The target is an acyl-CoA thioester hydrolase from Stella. Its binding site is an exposed strand flanked by helices and loops, which an 81-residue minibinder meets with a strand and a helix.

Target sequence: MSDTLNDERLFAEHAGRVKPEWIDVNGHMNLAYYLLAFDQGTDTLLHRHGIGSTYTRSSNCGFFVLETHLTYERELLEGEPFRIHTHILGLDAKRLHYFHAMFHAEKGFLSATNEIMAVHVDLAVRRSVAWPGAAMASLSAMAEQHRAVPRPPQAGRSIGMERRRAA

Starting binder: MKKVKYKFTFEIEVEYADGSSEKETLEFIVEVDEDDAEEIEEAFSKAFKSVVADALKAAYKKSNGKPFKIRVRGTLVYEVS

Here is the predicted structure of the unmutated complex.
Amino acid sequence: MSDTLNDERLFAEHAGRVKPEWIDVNGHMNLAYYLLAFDQGTDTLLHRHGIGSTYTRSSNCGFFVLETHLTYERELLEGEPFRIHTHILGLDAKRLHYFHAMFHAEKGFLSATNEIMAVHVDLAVRRSVAWPGAAMASLSAMAEQHRAVPRPPQAGRSIGMERRRAA
Amino acid sequence: MKKVKYKFTFEIEVEYADGSSEKETLEFIVEVDEDDAEEIEEAFSKAFKSVVADALKAAYKKSNGKPFKIRVRGTLVYEVS
Repeated sequence: MSDTLNDERLFAEHAGRVKPEWIDVNGHMNLAYYLLAFDQGTDTLLHRHGIGSTYTRSSNCGFFVLETHLTYERELLEGEPFRIHTHILGLDAKRLHYFHAMFHAEKGFLSATNEIMAVHVDLAVRRSVAWPGAAMASLSAMAEQHRAVPRPPQAGRSIGMERRRAA
Repeated sequence: MKKVKYKFTFEIEVEYADGSSEKETLEFIVEVDEDDAEEIEEAFSKAFKSVVADALKAAYKKSNGKPFKIRVRGTLVYEVS
């Protein structure tokens, strides 16, 4: 069922373990820390493409997450290993649409997903702007590799590059 | 230093395993220094994460640990002051 979400062609460089400080008084992972882990997965992706925090500071450009669709499936426990697999679903001159799937790294079950739509912004003029050429080339190459992987069944309904449908 | 105002709007949708759903819209007005462009990115990201975290926490509690979905969409509008 989850085989396409962790296809070996997808970006999977972000892994970690559930930290003790992520656990609530009942011994369950605080759901806010799923968001932190997904944010760290995004940082790993952006760093890979040369648009991480160092780029942000030097370029005065930002990476704004504008929409997220998150599914929760099954909890992770303290100390358990996880890996995030990232599927680039869409890319244009200014926007990046991607899907994170968080798996238990040993047991192989899907814990949660996070589908994200983000835009590149020039902070000085406060407008969306094109990705720098090197980042665009790097992102395009990864997106092309990912095109061979079927889209997640959880993705694409009301998140995407187009305007949302009227309700 | 001049301050400018931004309106952050967040649309939240939650869908539970039993098929029930909830929708909510939250708005925030934030003042930032005109000369500090990093401040607006930081403020928006912080607000977005807080909204998502609160929605996740509430959904987990109502779902009693069963699967659920949330969707949060943020809009940032420059408002003159």

Every structure and binding outcome here comes from computation, not measurement. Each mutant is made from the working design, the best so far, and compared with it.

## Mutant 1

Problem: What happens with tryptophan in place of the binder's Asp33, methionine in place of Glu38 and isoleucine in place of Leu56?

Solution: Predicted affinity falls. Ile56 adds target Leu35 to its contacts and Met38 rests against target Leu123, while Trp33 makes no lasting contact. Packing against target Ala32 and Leu70 is lost elsewhere, perhaps outweighing those additions.

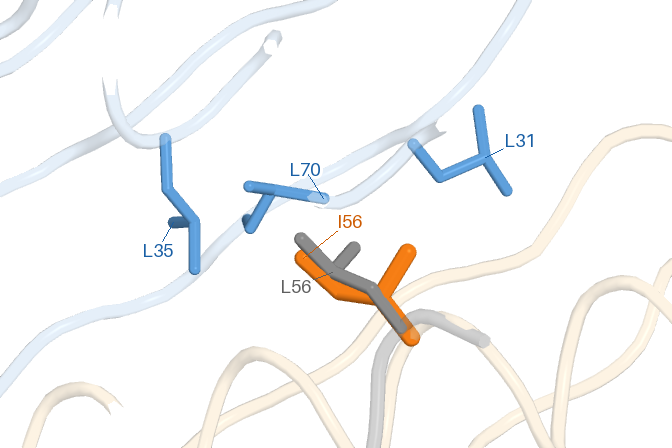
Isoleucine (orange) in place of Leu56 (gray), with target Leu31, Leu35 and Leu70 (blue). Dashes in these pictures mark polar contacts in a single prediction; the text counts only contacts that most of the models share.

## Mutant 2

Problem: What about alanine in place of both Glu13 and Val52, with leucine in place of Lys49?

Solution: This is a predicted loss. Leu49 cannot keep lysine's salt bridge to target Asp39, and Ala52 hardly reaches target Leu35. Either could matter, whereas position 13 has no steady target contact.

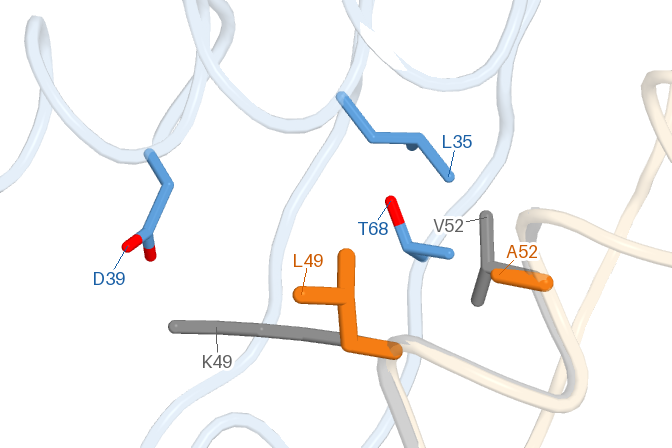
Leucine in place of Lys49 and alanine in place of Val52, near target Leu35 and Asp39.

## Mutant 3

Problem: How do isoleucine in place of Lys49, glutamine in place of Arg71 and phenylalanine in place of Tyr78 fare?

Solution: Predicted affinity falls sharply. The bridge to target Asp39 disappears again, and Gln71 lacks arginine's hydrogen bond to target His69. Phe78 leans on target Arg126, apparently too little compensation.

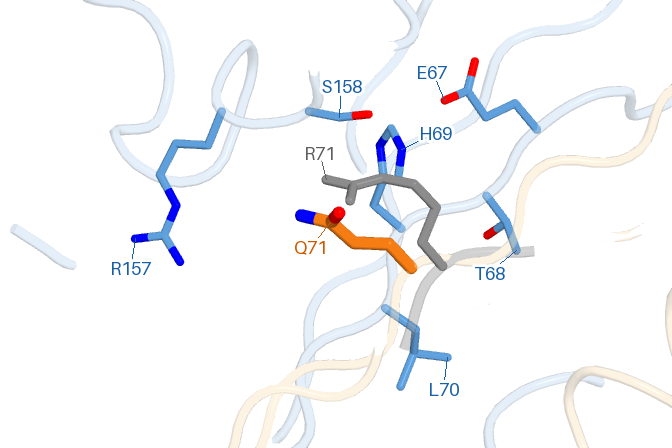
Glutamine in place of Arg71, near target Glu67 and His69.

## Mutant 4

Problem: What follows from valine in place of Phe44, asparagine in place of Tyr60 and glycine in place of Lys69?

Solution: A weaker binder is expected. All three side chains shrink, and lost packing is the likely cost: position 44 leaves target Leu66, 60 leaves target Tyr72, and 69 leaves target His69 and Thr71.

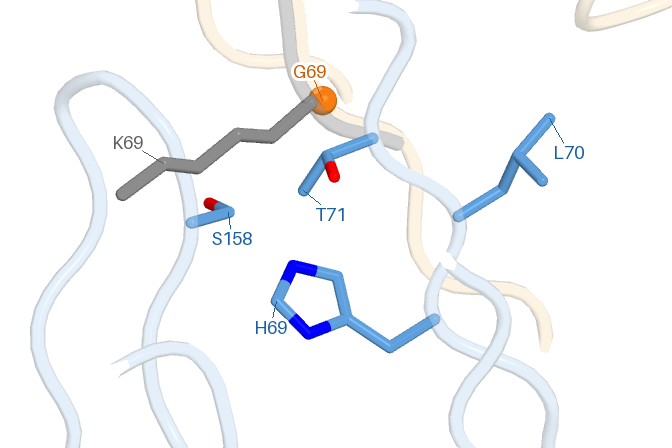
Glycine in place of Lys69, near target His69, Leu70 and Thr71.

## Mutant 5

Problem: What about isoleucine in place of Glu34, threonine in place of Glu41 and tyrosine in place of Phe48?

Solution: The predicted loss is large. Hydrogen bonds to target Arg126 and the target's Phe63 backbone vanish with the glutamates. Tyr48 gains one to target Thr68 but gives up phenylalanine's contact with target Leu66 and Glu67.

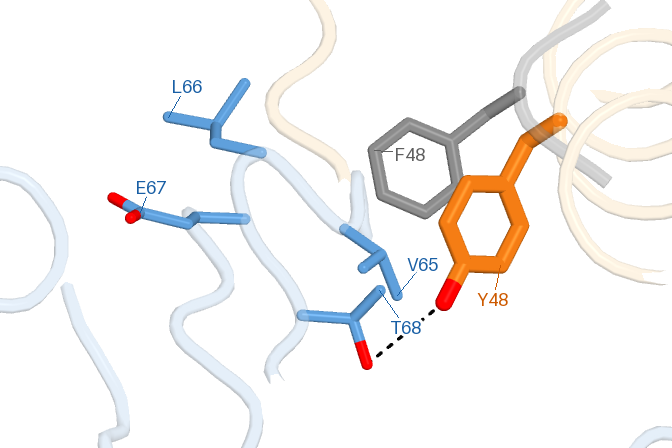
Tyrosine in place of Phe48, beside target Val65 through Thr68.

## Mutant 6

Problem: How do asparagine in place of Lys57, valine in place of Ile70 and glutamate in place of Tyr78 fare?

Solution: Predicted affinity rises, and all three mutations enter the working design. Where lysine had no steady partner, Asn57 hydrogen-bonds to target Asn30 and the target's Leu31 backbone, a plausible but unisolated contribution. Val70 keeps its backbone bond to target Leu70 while losing the packing, and Glu78 only grazes target Arg126.

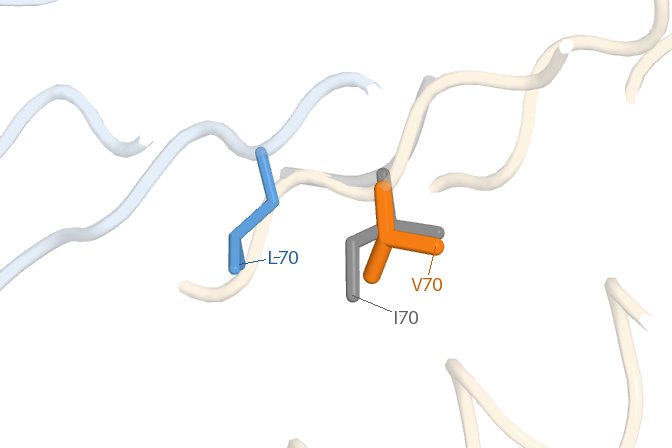
Valine in place of Ile70, beside target Leu70.

## Mutant 7

Problem: What comes of isoleucine in place of Lys66, leucine in place of Val70 and asparagine in place of Val72?

Solution: Much weaker binding is predicted. The strand's backbone bonds survive, but binder Phe44 and Phe48 both lose target Leu66. Polar asparagine, a poorer strand former than valine, may unsettle that packing.

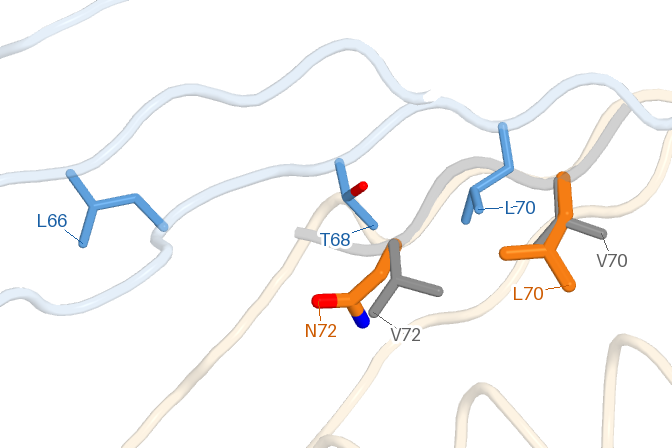
Leucine in place of Val70 and asparagine in place of Val72, near target Leu66, Thr68 and Leu70.

## Mutant 8

Problem: What about phenylalanine in place of Tyr60, histidine in place of Arg71 and alanine in place of Gly74?

Solution: This is a predicted gain, and all three carry forward. Phe60 adds target His28 to its contacts, and Ala74 sets a methyl against target Leu66. His71 trades a salt bridge with target Glu67 for a hydrogen bond and packing. Together they suggest a closer fit.

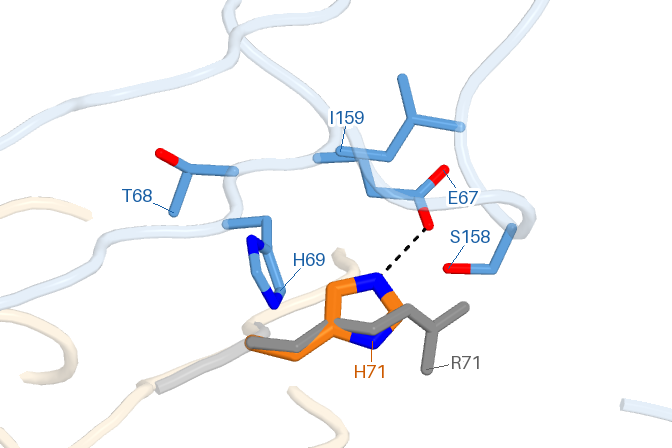
Histidine in place of Arg71, near target Glu67, His69 and Ser158.

## Mutant 9

Problem: What happens with serine in place of Ala37, arginine in place of Phe68 and lysine in place of Ala74?

Solution: Predicted affinity drops steeply, and the binder shifts. Ser37 hydrogen-bonds to target Asn60, but Arg68 loses the packing against target Leu31 and Tyr72, and Lys74 that against target Leu66. Long, charged side chains probably suit these hydrophobic spots poorly.

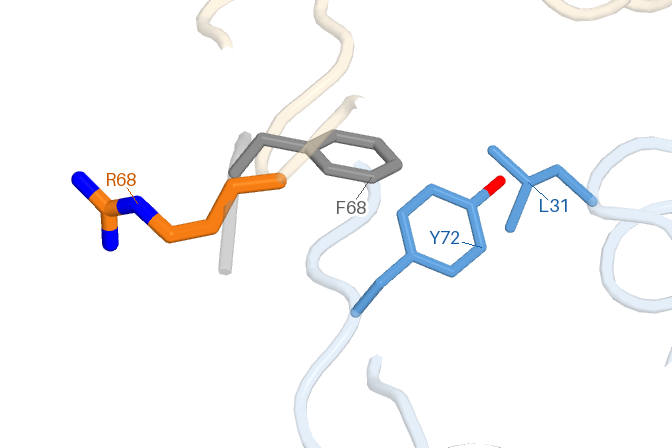
Arginine in place of Phe68, near target Leu31 and Tyr72.

## Mutant 10

Problem: What follows from lysine in place of both Pro67 and Phe68, with alanine in place of Val72?

Solution: A far weaker binder is expected. The old residues touched target Glu73, Leu31, Tyr72 and Thr68. The mutant cannot be placed reliably, so blaming lost packing remains a guess.

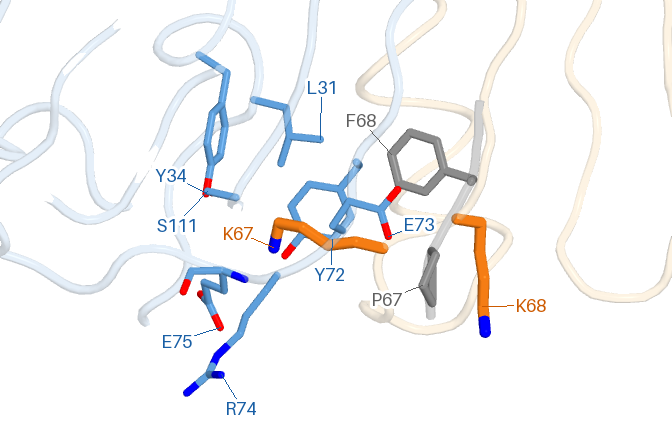
Lysine in place of Pro67 and Phe68, overlaid on the working design's pose near target Leu31, Tyr72 and Glu73.

## Mutant 11

Problem: How do arginine in place of Phe48, tyrosine in place of Asn57 and isoleucine in place of Val72 fare?

Solution: They bring a large predicted loss. Phe48 covered target Val65 through Thr68, whereas arginine reaches only the valine. Tyr57 forfeits asparagine's hydrogen bonds, and Ile72 holds target Thr68 by the backbone alone.

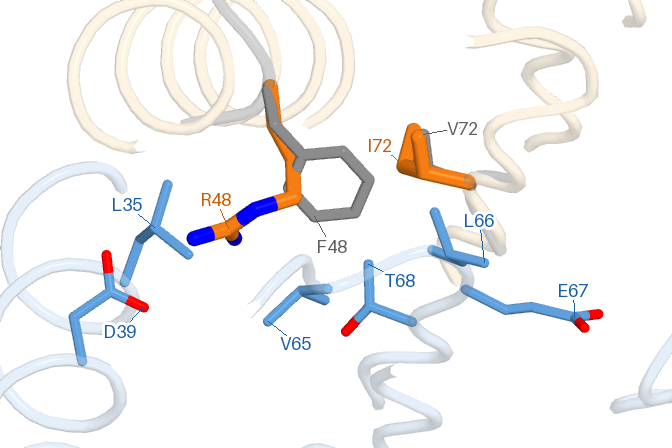
Arginine in place of Phe48 and isoleucine in place of Val72, beside target Val65 through Thr68.

## Mutant 12

Problem: What about glutamate in place of Ala53, leucine in place of Phe60 and aspartate in place of Glu78?

Solution: Predicted affinity falls a long way. Glu53 still meets target Ala32, but Leu60 loses the ring's contacts with target His28, Leu31 and Tyr72. Shorter Asp78 misses the salt bridge that Glu78 now makes with target Arg126, and binder Asn57 loses its hydrogen bonds.

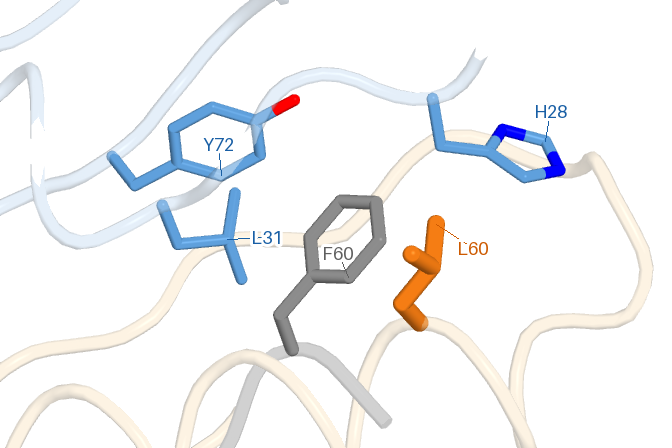
Leucine in place of Phe60, near target His28, Leu31 and Tyr72.

## Mutant 13

Problem: What comes of isoleucine in place of Val4, tyrosine in place of Phe44 and serine in place of His71?

Solution: Predicted affinity is about level, so the working design stays. Tyr44 exchanges contact with target Leu66 for a hydrogen bond to the target's Val65 backbone. Ser71 bonds to target His69 instead of Glu67. These trades may balance.

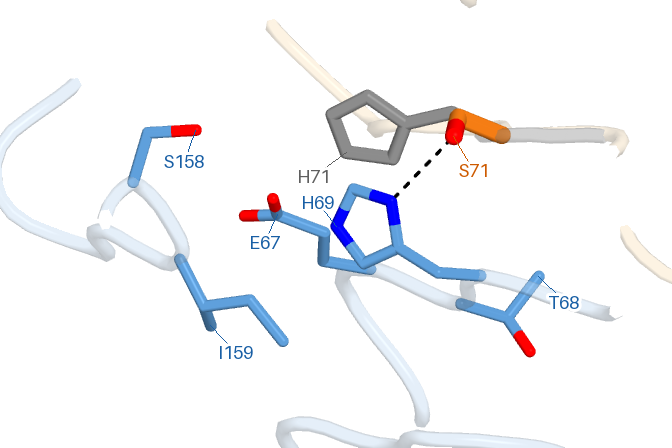
Serine in place of His71, near target Glu67 and His69.

## Mutant 14

Problem: What happens with serine in place of Tyr6, leucine in place of Ala53 and phenylalanine in place of Leu56?

Solution: The result is a predicted loss. The larger residues touch more of the target's helix, yet neighboring binder Asn57 loses its hydrogen bonds, possibly through crowding. Ser6 also lacks tyrosine's bond to target Arg126.

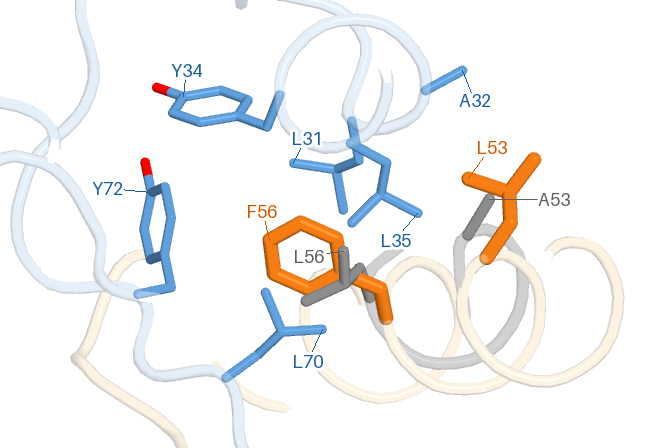
Leucine in place of Ala53 and phenylalanine in place of Leu56, near target Leu31, Tyr34 and Leu35.

## Mutant 15

Problem: How do valine in place of Thr25, leucine in place of Ile40 and serine in place of Lys69 fare?

Solution: A stronger binder is expected, and all three are kept. Unlike isoleucine, Leu40 lies against target Arg126, which also gains hydrogen bonds to the backbone of binder Asp33 and Asp36. That may explain the gain, since Ser69 retains lysine's contacts and Val25 has no steady ones.

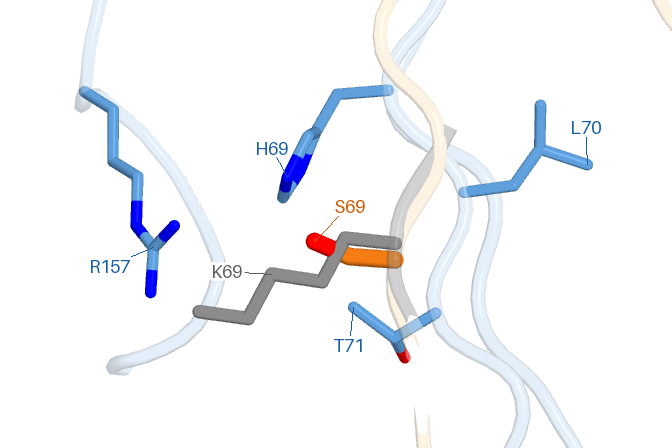
Serine in place of Lys69, near target His69 and Thr71.

## What the target wants

The best design combines mutants 6, 8 and 15 and is predicted to bind far better than the start.

Final sequence: MKKVKYKFTFEIEVEYADGSSEKEVLEFIVEVDEDDAEELEEAFSKAFKSVVADALNAAFKKSNGKPFSVHVRATLVEEVS

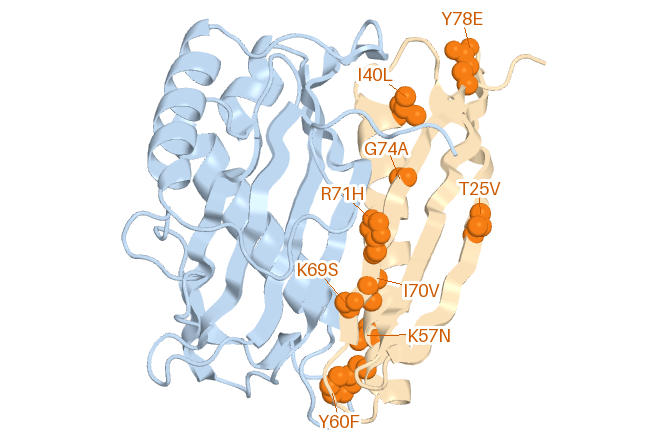
The final complex, with the target pale blue, the binder pale orange and mutated side chains as orange spheres.

The predictions favor a binder strand whose backbone, at positions 68, 70, 72 and 74, pairs with target Tyr72, Leu70, Thr68 and Leu66. Around it they favor aromatic rings at binder positions 44, 48, 60 and 68, valine at 72 and alanine at 74. Preferred polar partners are lysine at 49 for target Asp39, asparagine at 57 for target Asn30, and a side chain at 71 that hydrogen-bonds to the target's strand. Leucine at 40 appears to suit target Arg126.

Because mutations came in groups, each preference is an inference. The predictions disfavor adding charge at binder positions 48, 68 or 74, shrinking the aromatic residues, and adding bulk at 53 and 56.